Client: The target is the UPF0102 protein C5B51_29685 from Terriglobia: MIGLVYRAADALRRRRLAADHGRWGEDLAHRYLRKHGCTVVARRYRPNSGGGEIDVIAWQGKTLIFVEVKTRATAEFGAPERAVDVEKQQHLTRAGRDYARRASIDWGQVRFDIVSIVLEKPVRIEWIQDAFRPAFGAGSGYTAGHPSQ

The starting minibinder is: DEKKEELEELYEILKDILEDLLEDALNNKKDPKKAQKIMMEFNKDLSFEELMKMAKKFAKKFNSEDFKELKEIFEEAGELMQ

Backbone model:
């Protein structure tokens, strides 16, 4: 009887994973962050305004982290991917502002991280904390005084 | 002891599934403050019975086939644990 219930639960879990090809990397990142003391509060967060998606949102102590998950099938060229381009930074920043506003979280408490995953045996996971800083509150990575509009 | 180990594995699988379904459903509601509260409570050291109560509650609230299936699996597991 326990074996049948176990198989039913496992079958449901596998259907969920198969329905979403990007979920495997995100599941790995989720569990890694939990193992390292974070509390995951959202996955695949999309603001109503559109313009971006945050893969994982979690608390590390008093810091709210917005996490981009990067997954590769091979480490053929060495180190895991450690950067987010400027356009993606802008999208992540907008989505992060929306989340923080709606969750009543002080923007001074946020951080943007990367969890980089190489799918080999064993799986390699690297957590890059403070991977970029949202510049100047405007959502731009490098401009202060950007004109509104 | 084998039975105990299977129950612990089952608990972890059911918890993983429930967590996944809650995150999807709570994101769809677009209420991060409420979602944050629920997920923080979920990450506490919950008993099997507490998880089962949450699964039943959210199967009713979200009217989702996956939540309904999970609820049924929890109920069968709960009967076996008695």
């Amino acid at each position: 009887m326990i074996g049948l219930v176990y198989r039913a639960a496992d079958a449901l879990r596998r259907r969920r994973l198969a329905a979403d090809h990007g979920r495997w990397g995100e599941d790995l990142a989720h569990r890694y962050l939990r193992k390292h003391g974070c509390t995951v509060v959202a996955r695949r967060y999309r603001p109503n305004s559109g313009g971006g998606e945050i893969d994982v949102i979690a608390w590390q102590g008093k810091t709210l982290i917005f996490v981009e998950v990067k997954t590769r099938a091979t480490a053929e060229f060495g180190a895991p991917e450690r950067a987010v381009d400027v356009e993606k930074q802008q999208h992540l920043t907008r989505a992060g502002r929306d989340y923080a506003r709606r969750a009543s979280i002080d923007w001074g408490q946020v951080r943007f991280d990367i969890v980089s995953i190489v799918l080999e045996k064993p799986v390699r996971i690297e957590w890059i904390q403070d991977a970029f800083r949202p510049a100047f509150g405007a959502g731009s990575g490098y401009t202060a005084g950007h004109p509104s509009q | 002891d084998e039975k105990k180990e299977e129950l612990e594995e089952l608990y972890e699988i059911l918890k993983d599934i429930l967590e996944d379904l809650l995150e999807d459903a709570l994101n769809n509601k677009k209420d991060p403050k409420k979602a944050q509260k629920i997920m923080m409570e979920f990450n506490k050291d919950l008993s099997f019975e507490e998880l089962m109560k949450m699964a039943k509650k959210f199967a009713k609230k979200f009217n989702s086939e996956d939540f309904k299936e999970l609820k049924e699996i929890f109920e069968e597991a709960g009967e076996l644990m008695q």

Consultant: All structures and binding effects here are computed rather than measured.

Client: The first step combines Glu19Leu, Ala35Gly and Met39Ile. Binder Glu19 hydrogen-bonds to target His30 and forms a salt bridge with Arg34. Ala35 grazes target Val41, and Met39 rests against it.

Consultant: The combination is predicted to be harmful, and no reliable pose emerges. Leucine cannot make glutamate's polar bonds, and glycine tends to loosen a helix, so either could contribute.

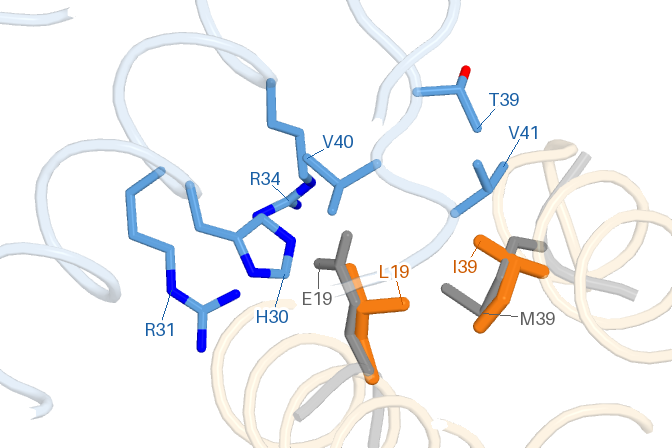
Met39Ile and Glu19Leu near target His30, Arg34 and Val41, with old side chains gray, new ones orange and target residues blue. Throughout, dashed lines are the polar contacts of just the one model drawn; a bond that most other predictions lack is treated as absent in the text.

Client: What about Lys30Gln, Lys33Val and Gln36Phe? The backbone of binder Lys30, in a loop, hydrogen-bonds to target Arg102. In helix 2, Lys33 touches target Ala103, and Gln36 packs against and hydrogen-bonds to Trp59.

Consultant: These are predicted to be harmful, leaving the binder's placement uncertain. Phenylalanine cannot keep the hydrogen bond to Trp59, which may matter, though no substitution is isolated.

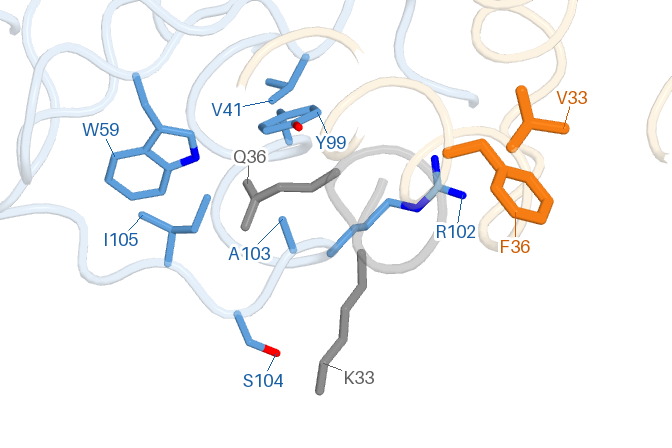
Gln36Phe and Lys33Val, overlaid on the earlier pose, near target Trp59 and Ala103.

Client: Next come Ile13Tyr and Asp16Glu in helix 1. Binder Ile13 lies against target Tyr6, Ala9 and Arg13, while Asp16 pairs with Arg31.

Consultant: The pair is predicted to be helpful and enters the working design. Binder Tyr13 keeps the old packing and adds a hydrogen bond to target Asp10. Glu16 forms salt bridges with target Arg13, Arg31 and Arg34. Longer reach into this charged patch probably suits both positions, but their shares cannot be separated.

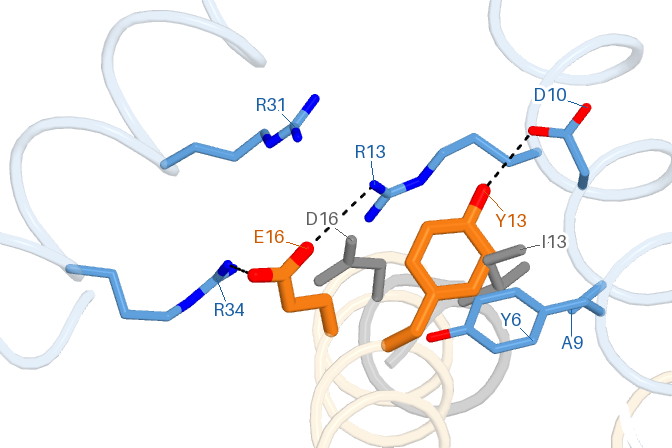
Ile13Tyr and Asp16Glu with target Tyr6, Asp10, Arg13, Arg31 and Arg34.

Client: And Asn43Gln alone? Binder Asn43, in helix 2, sits against target Thr39.

Consultant: That is predicted to be harmful, with no dependable pose. The amide is the same but extends one carbon farther, so the shorter side chain may fit better against this target strand.

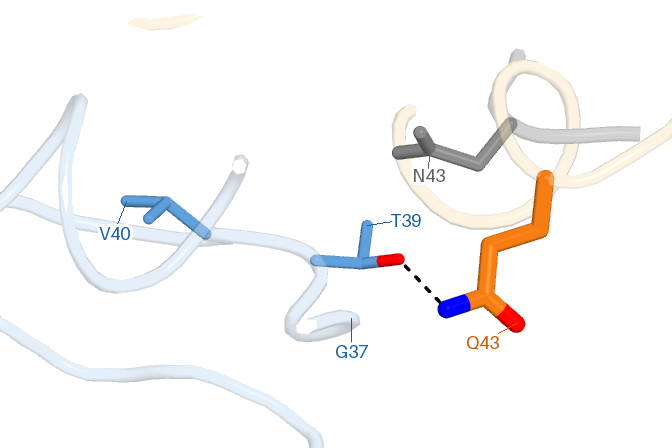
Asn43Gln beside target Gly37, Thr39 and Val40.

Client: How does Lys33Arg fare? Binder Lys33 leans on target Ala103.

Consultant: Although it keeps the positive charge, it is predicted to be harmful. The complex cannot be modelled with confidence, so there are no new contacts to explain why.

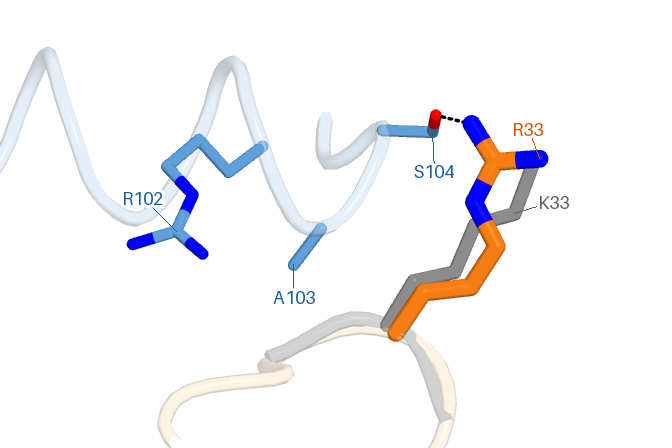
Lys33Arg near target Arg102, Ala103 and Ser104.

Client: Consider Leu10Tyr, Ile17Met and Asn28Met. Binder Leu10 packs against target Val5 and Tyr6, and its backbone hydrogen-bonds to Tyr6. Ile17 meets target Ala9, and Asn28 meets Ala42.

Consultant: This step is predicted to be very harmful, and its pose is unresolved. Leu10 and Ile17 face the target's first helix, where a different shape might disturb close packing.

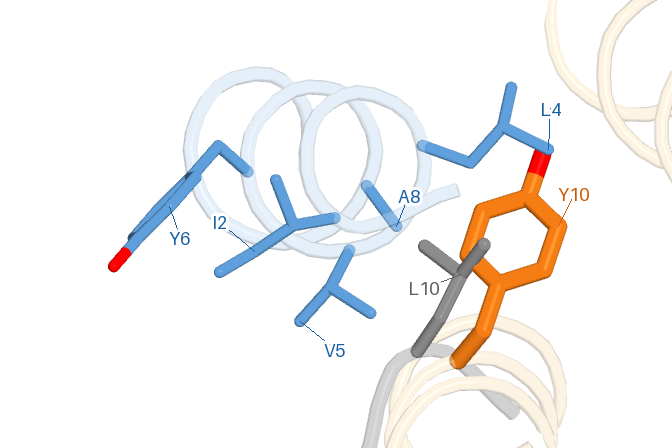
Leu10Tyr near target Ile2, Val5 and Tyr6.

Client: What of Ile17Gln, Glu19Pro and Glu23His? Binder Ile17 touches target Ala9, and Glu19 engages His30 and Arg34. Glu23 hydrogen-bonds to target His30 and lies along Arg43.

Consultant: Together they are predicted to be strongly harmful, without a trustworthy arrangement. Proline lacks the backbone hydrogen a helix needs, and glutamine puts a polar group at a nonpolar contact. Both are plausible causes.

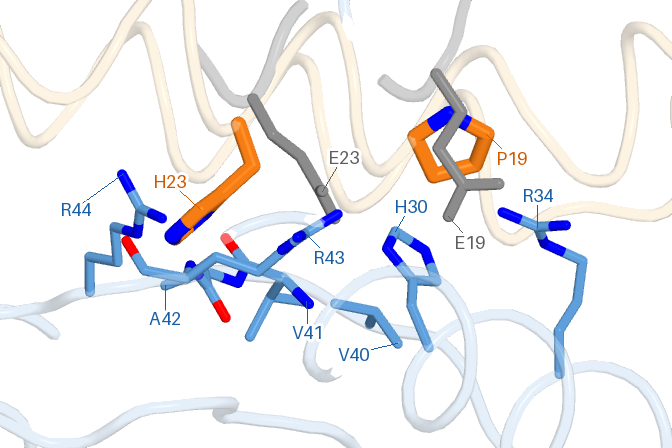
Glu23His and Glu19Pro, overlaid on the earlier pose, near target His30, Arg34 and Arg43.

Client: Then there are Asn28Trp and Asn43His. These binder asparagines touch target Ala42 and Thr39, respectively.

Consultant: The pair is predicted to be harmful, and the binder finds no convincing placement. Rings may be too bulky against the target strand, which would agree with the result for the longer glutamine at binder position 43.

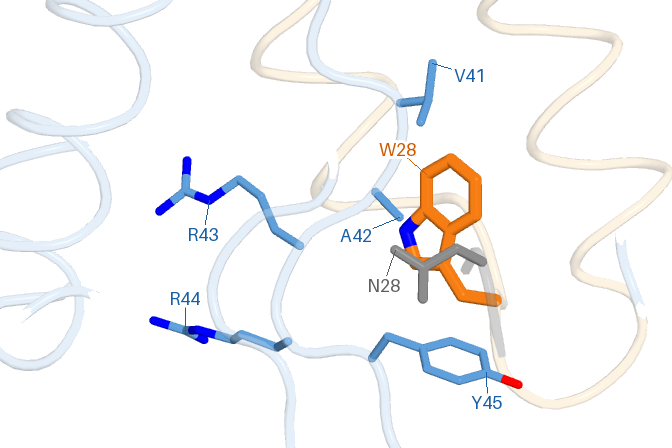
Asn28Trp beside target Val41, Ala42 and Arg43.

Client: What does Glu76Met do? Binder Glu76, in helix 4, only brushes target Val5.

Consultant: It is predicted to be helpful, so the working design takes it on. Met76 packs against Val5, and a flexible hydrophobic chain probably suits that valine better than a carboxylate does. The gain comes despite binder Leu7 losing touch with target Ile2.

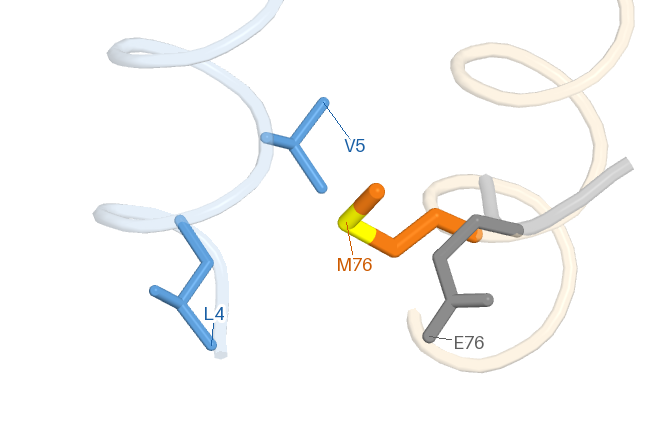
Glu76Met with target Leu4 and Val5.

Client: Now Leu21Tyr, Lys30Arg and Gln36Glu. Binder Leu21 rests on target Arg16, and Lys30 skims Arg102. Gln36 sits among target Val41, Trp59 and Ile105, hydrogen-bonding to Trp59 and Tyr99.

Consultant: The set is predicted to be markedly harmful, with no credible pose. Glutamate would bring a charge into largely hydrophobic surroundings, a possible cost, although the other substitutions may share the blame.

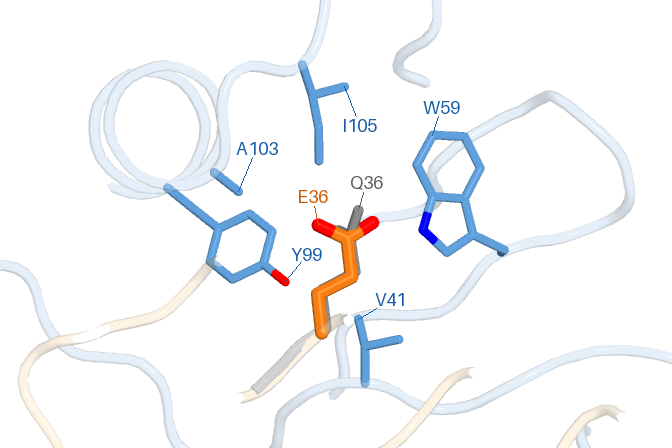
Gln36Glu, overlaid on the earlier pose, among target Val41, Trp59, Tyr99 and Ile105.

Client: How about Glu19Asn, Asp20Arg and Leu70Phe? Binder Glu19 contacts target His30 and Arg34. Binder Asp20 pairs with target Arg13 and Arg43 but lies near the like-charged Asp27. Leu70 covers target Leu12.

Consultant: This step is predicted to be very harmful. Asn19 keeps the His30 hydrogen bond but loses the Arg34 salt bridge, while Phe70 still covers Leu12. Binder Arg20 pairs with target Asp27, yet sits close to target Arg23 and Arg43. That repulsion and the lost salt bridges probably outweigh the new pairing.

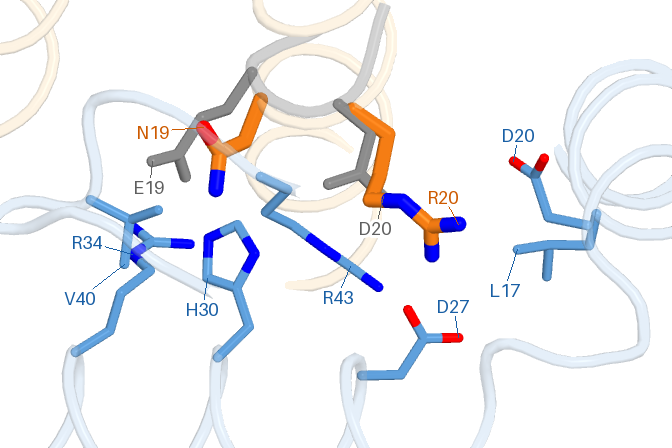
Asp20Arg and Glu19Asn near target Asp27, His30, Arg34 and Arg43.

Client: Take Leu21Ile, Glu23Asn and Asp66Glu. Binder Leu21 touches target Arg16. Glu23 lies against target Ala42 and Arg43, bonding to the latter's backbone. Asp66 packs on target Leu12 and Arg16 and forms salt bridges with Arg15 and Arg16.

Consultant: These are predicted to be helpful, and all join the working design. Ile21 reaches target Leu12 as well as Arg16, Asn23 hydrogen-bonds to the backbone of Ala42, and Glu66 retains only the Arg16 contact. Binder Ile73 also gains Leu12. Better packing around that leucine may contribute, but no substitution can be credited alone.

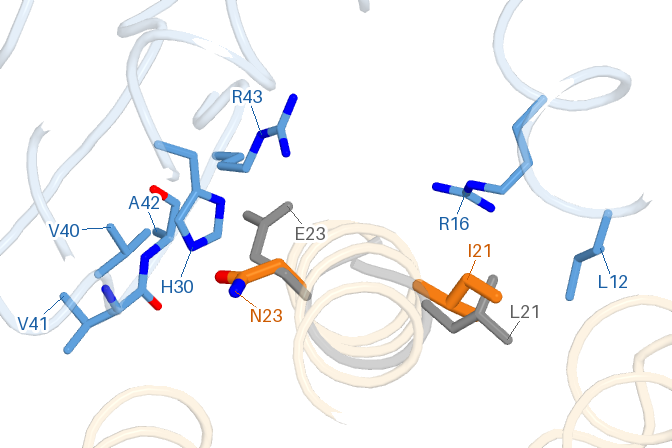
Glu23Asn and Leu21Ile with target Leu12, Arg16, Ala42 and Arg43.

Client: What happens with Glu19Pro and Met39Leu? Binder Glu19 bonds with target His30 and Arg34, and Met39 packs against Val41.

Consultant: They are predicted to be severely harmful, and the pose becomes uncertain. Proline removes the carboxylate and probably distorts helix 1. Leucine's own effect is unknown.

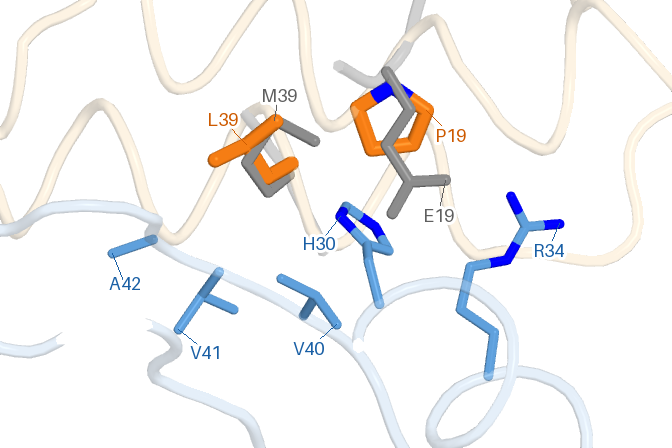
Glu19Pro and Met39Leu near target His30, Arg34 and Val41.

Client: And Glu19Ser, Asp20Pro and Met39Tyr? Binder Glu19 and Met39 have those same partners, while Asp20 now pairs with target Arg16, Arg23 and Arg43.

Consultant: Again the change is predicted to be very harmful. Ser19 still hydrogen-bonds to His30, Pro20 touches target Asp27 and His30, and Tyr39 stays on Val41. The salt bridges from binder positions 19 and 20 are gone, however, which probably compounds the strain of a proline in a helix.

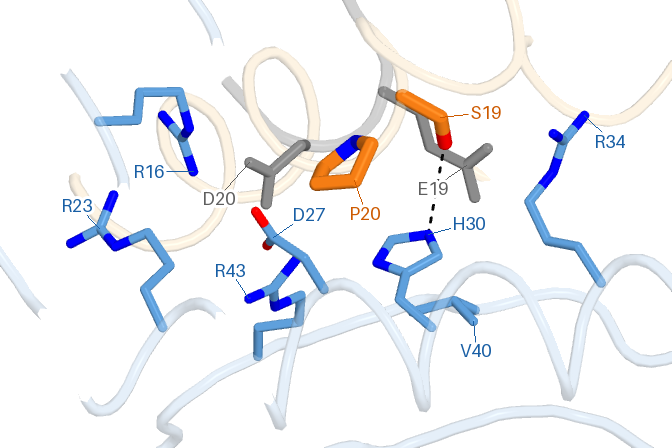
Asp20Pro and Glu19Ser near target Arg16, Arg23, His30, Arg34 and Arg43.

Client: Another step brings Leu10Lys, Glu19Arg and Asn23Arg. Binder Leu10 lies against target Ile2, Val5 and Tyr6. Glu19 engages target His30 and Arg34, and Asn23 bonds to the backbone of Ala42.

Consultant: The trio is predicted to be highly harmful and yields no reliable complex. The new arginines would probably repel the target's own, and lysine is a poor chemical match for the hydrophobic patch.

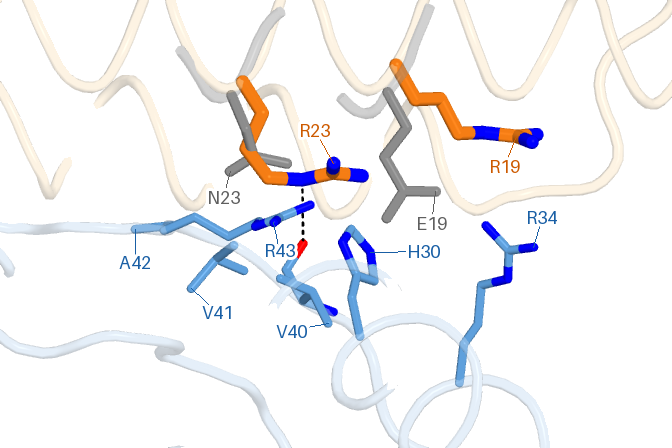
Asn23Arg and Glu19Arg near target His30, Arg34, Ala42 and Arg43.

Client: What about Glu6Tyr by itself? Binder Glu6 makes only glancing contact with target Ile2 and Tyr6.

Consultant: It is predicted to be harmful. The new ring hardly touches those residues either, while binder Leu10, Ile73 and Ala77 lose contact with target Ile2, Leu12 and Val5, respectively. It may unsettle the packing without adding any.

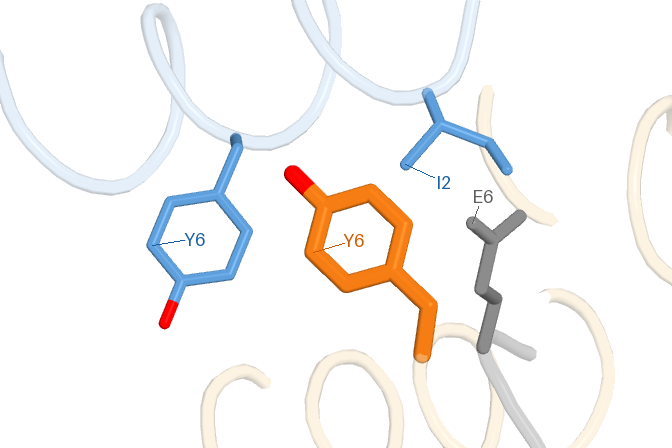
Glu6Tyr beside target Ile2 and Tyr6.

Client: Next are Tyr13Lys and Glu19Leu. Binder Tyr13 packs on target Tyr6, Ala9 and Arg13 and hydrogen-bonds to Asp10. Glu19 still holds target His30 and Arg34.

Consultant: This pair is predicted to be very harmful. Binder Lys13 forms a salt bridge with Asp10 but sits near the like-charged Arg13, and Leu19 has no lasting target contact. Both the repulsion and the lost bonds could contribute.

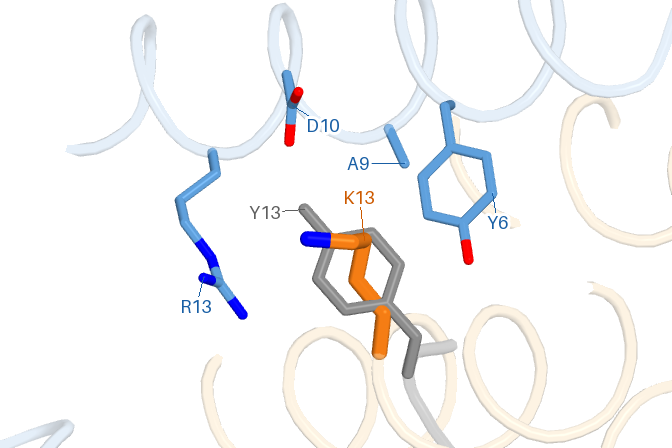
Tyr13Lys with target Tyr6, Ala9, Asp10 and Arg13.

Client: How do Glu6Asn, Glu9Lys and Tyr13Glu fare? Binder Glu6 grazes target Ile2 and Tyr6, and Glu9 grazes Tyr6. Binder Tyr13 has the contacts just described.

Consultant: They are predicted to be helpful and pass into the working design. Asn6 makes no steady contact, and Lys9 only brushes target Tyr6. Binder Glu13 packs on Ala9 and pairs with target Arg13, despite lying near Asp10. Elsewhere, binder Ile17 regains target Leu12 and Asp20 reaches Arg44, though Glu16 loses Arg34. The new salt bridges may help, but the substitutions are not separated.

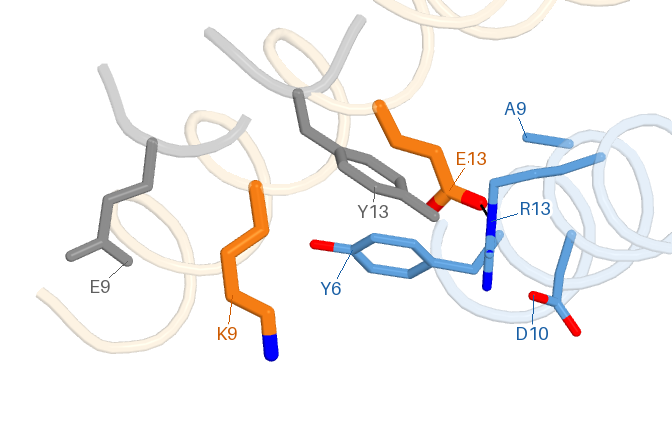
Tyr13Glu and Glu9Lys near target Tyr6, Ala9, Asp10 and Arg13.

Client: Which design is best overall?

Consultant: This one, predicted to be far better than the start, with a confidently modelled interface: DEKKENLEKLYEELKEILEDILNDALNNKKDPKKAQKIMMEFNKDLSFEELMKMAKKFAKKFNSEEFKELKEIFEMAGELMQ

It carries Glu6Asn, Glu9Lys, Ile13Glu, Asp16Glu, Leu21Ile, Glu23Asn, Asp66Glu and Glu76Met. Only Glu76Met has a predicted benefit on its own, although its contact with target Val5 does not persist in the final model.

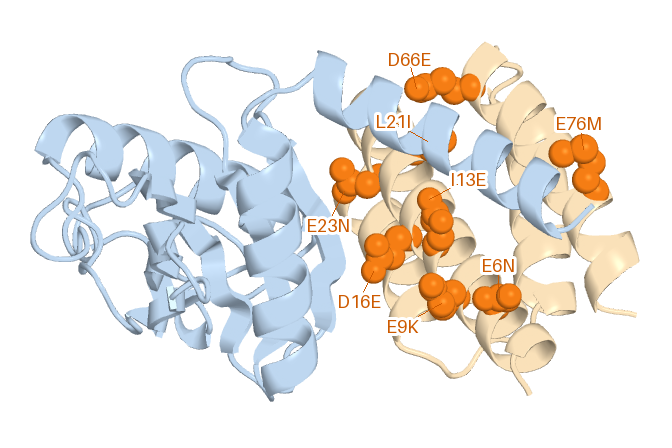
The whole final complex, with the target pale blue, the binder pale orange and side chains that differ from the start as orange spheres.

Client: So what does this target want from a binder?

Consultant: The predictions favor hydrophobic side chains along the target's first helix. Binder Leu7, Leu10, Ile17, Leu70, Ile73 and Leu80 cover the stretch from target Met1 to Leu12, and methionine is preferred to glutamate at binder position 76.

They also favor acids facing the target's arginines. Binder Glu13 pairs with Arg13, Glu16 with Arg31, Glu69 with Arg15 and Glu66 with Arg16, while Asp20 and Asp24 share Arg16, Arg23 and Arg44. Binder Glu19 engages His30 and Arg34, and every variant replacing it fares worse, though always alongside other substitutions.

Against the target's strands, the favored binder residues are neutral amides and methionines: Asn23 and Asn27 bonding to the backbone around Arg43, Gln36 at Trp59, Met39 and Met40 on Val41, and Asn43 on Thr39.

The predictions argue against prolines within helix 1, positive charges at binder positions 13, 19, 20 and 23, and bulky rings at the strand contacts, all on the evidence of combined substitutions. Glu6Tyr, Lys33Arg and Asn43Gln are each predicted to be harmful alone, so even conservative swaps call for caution.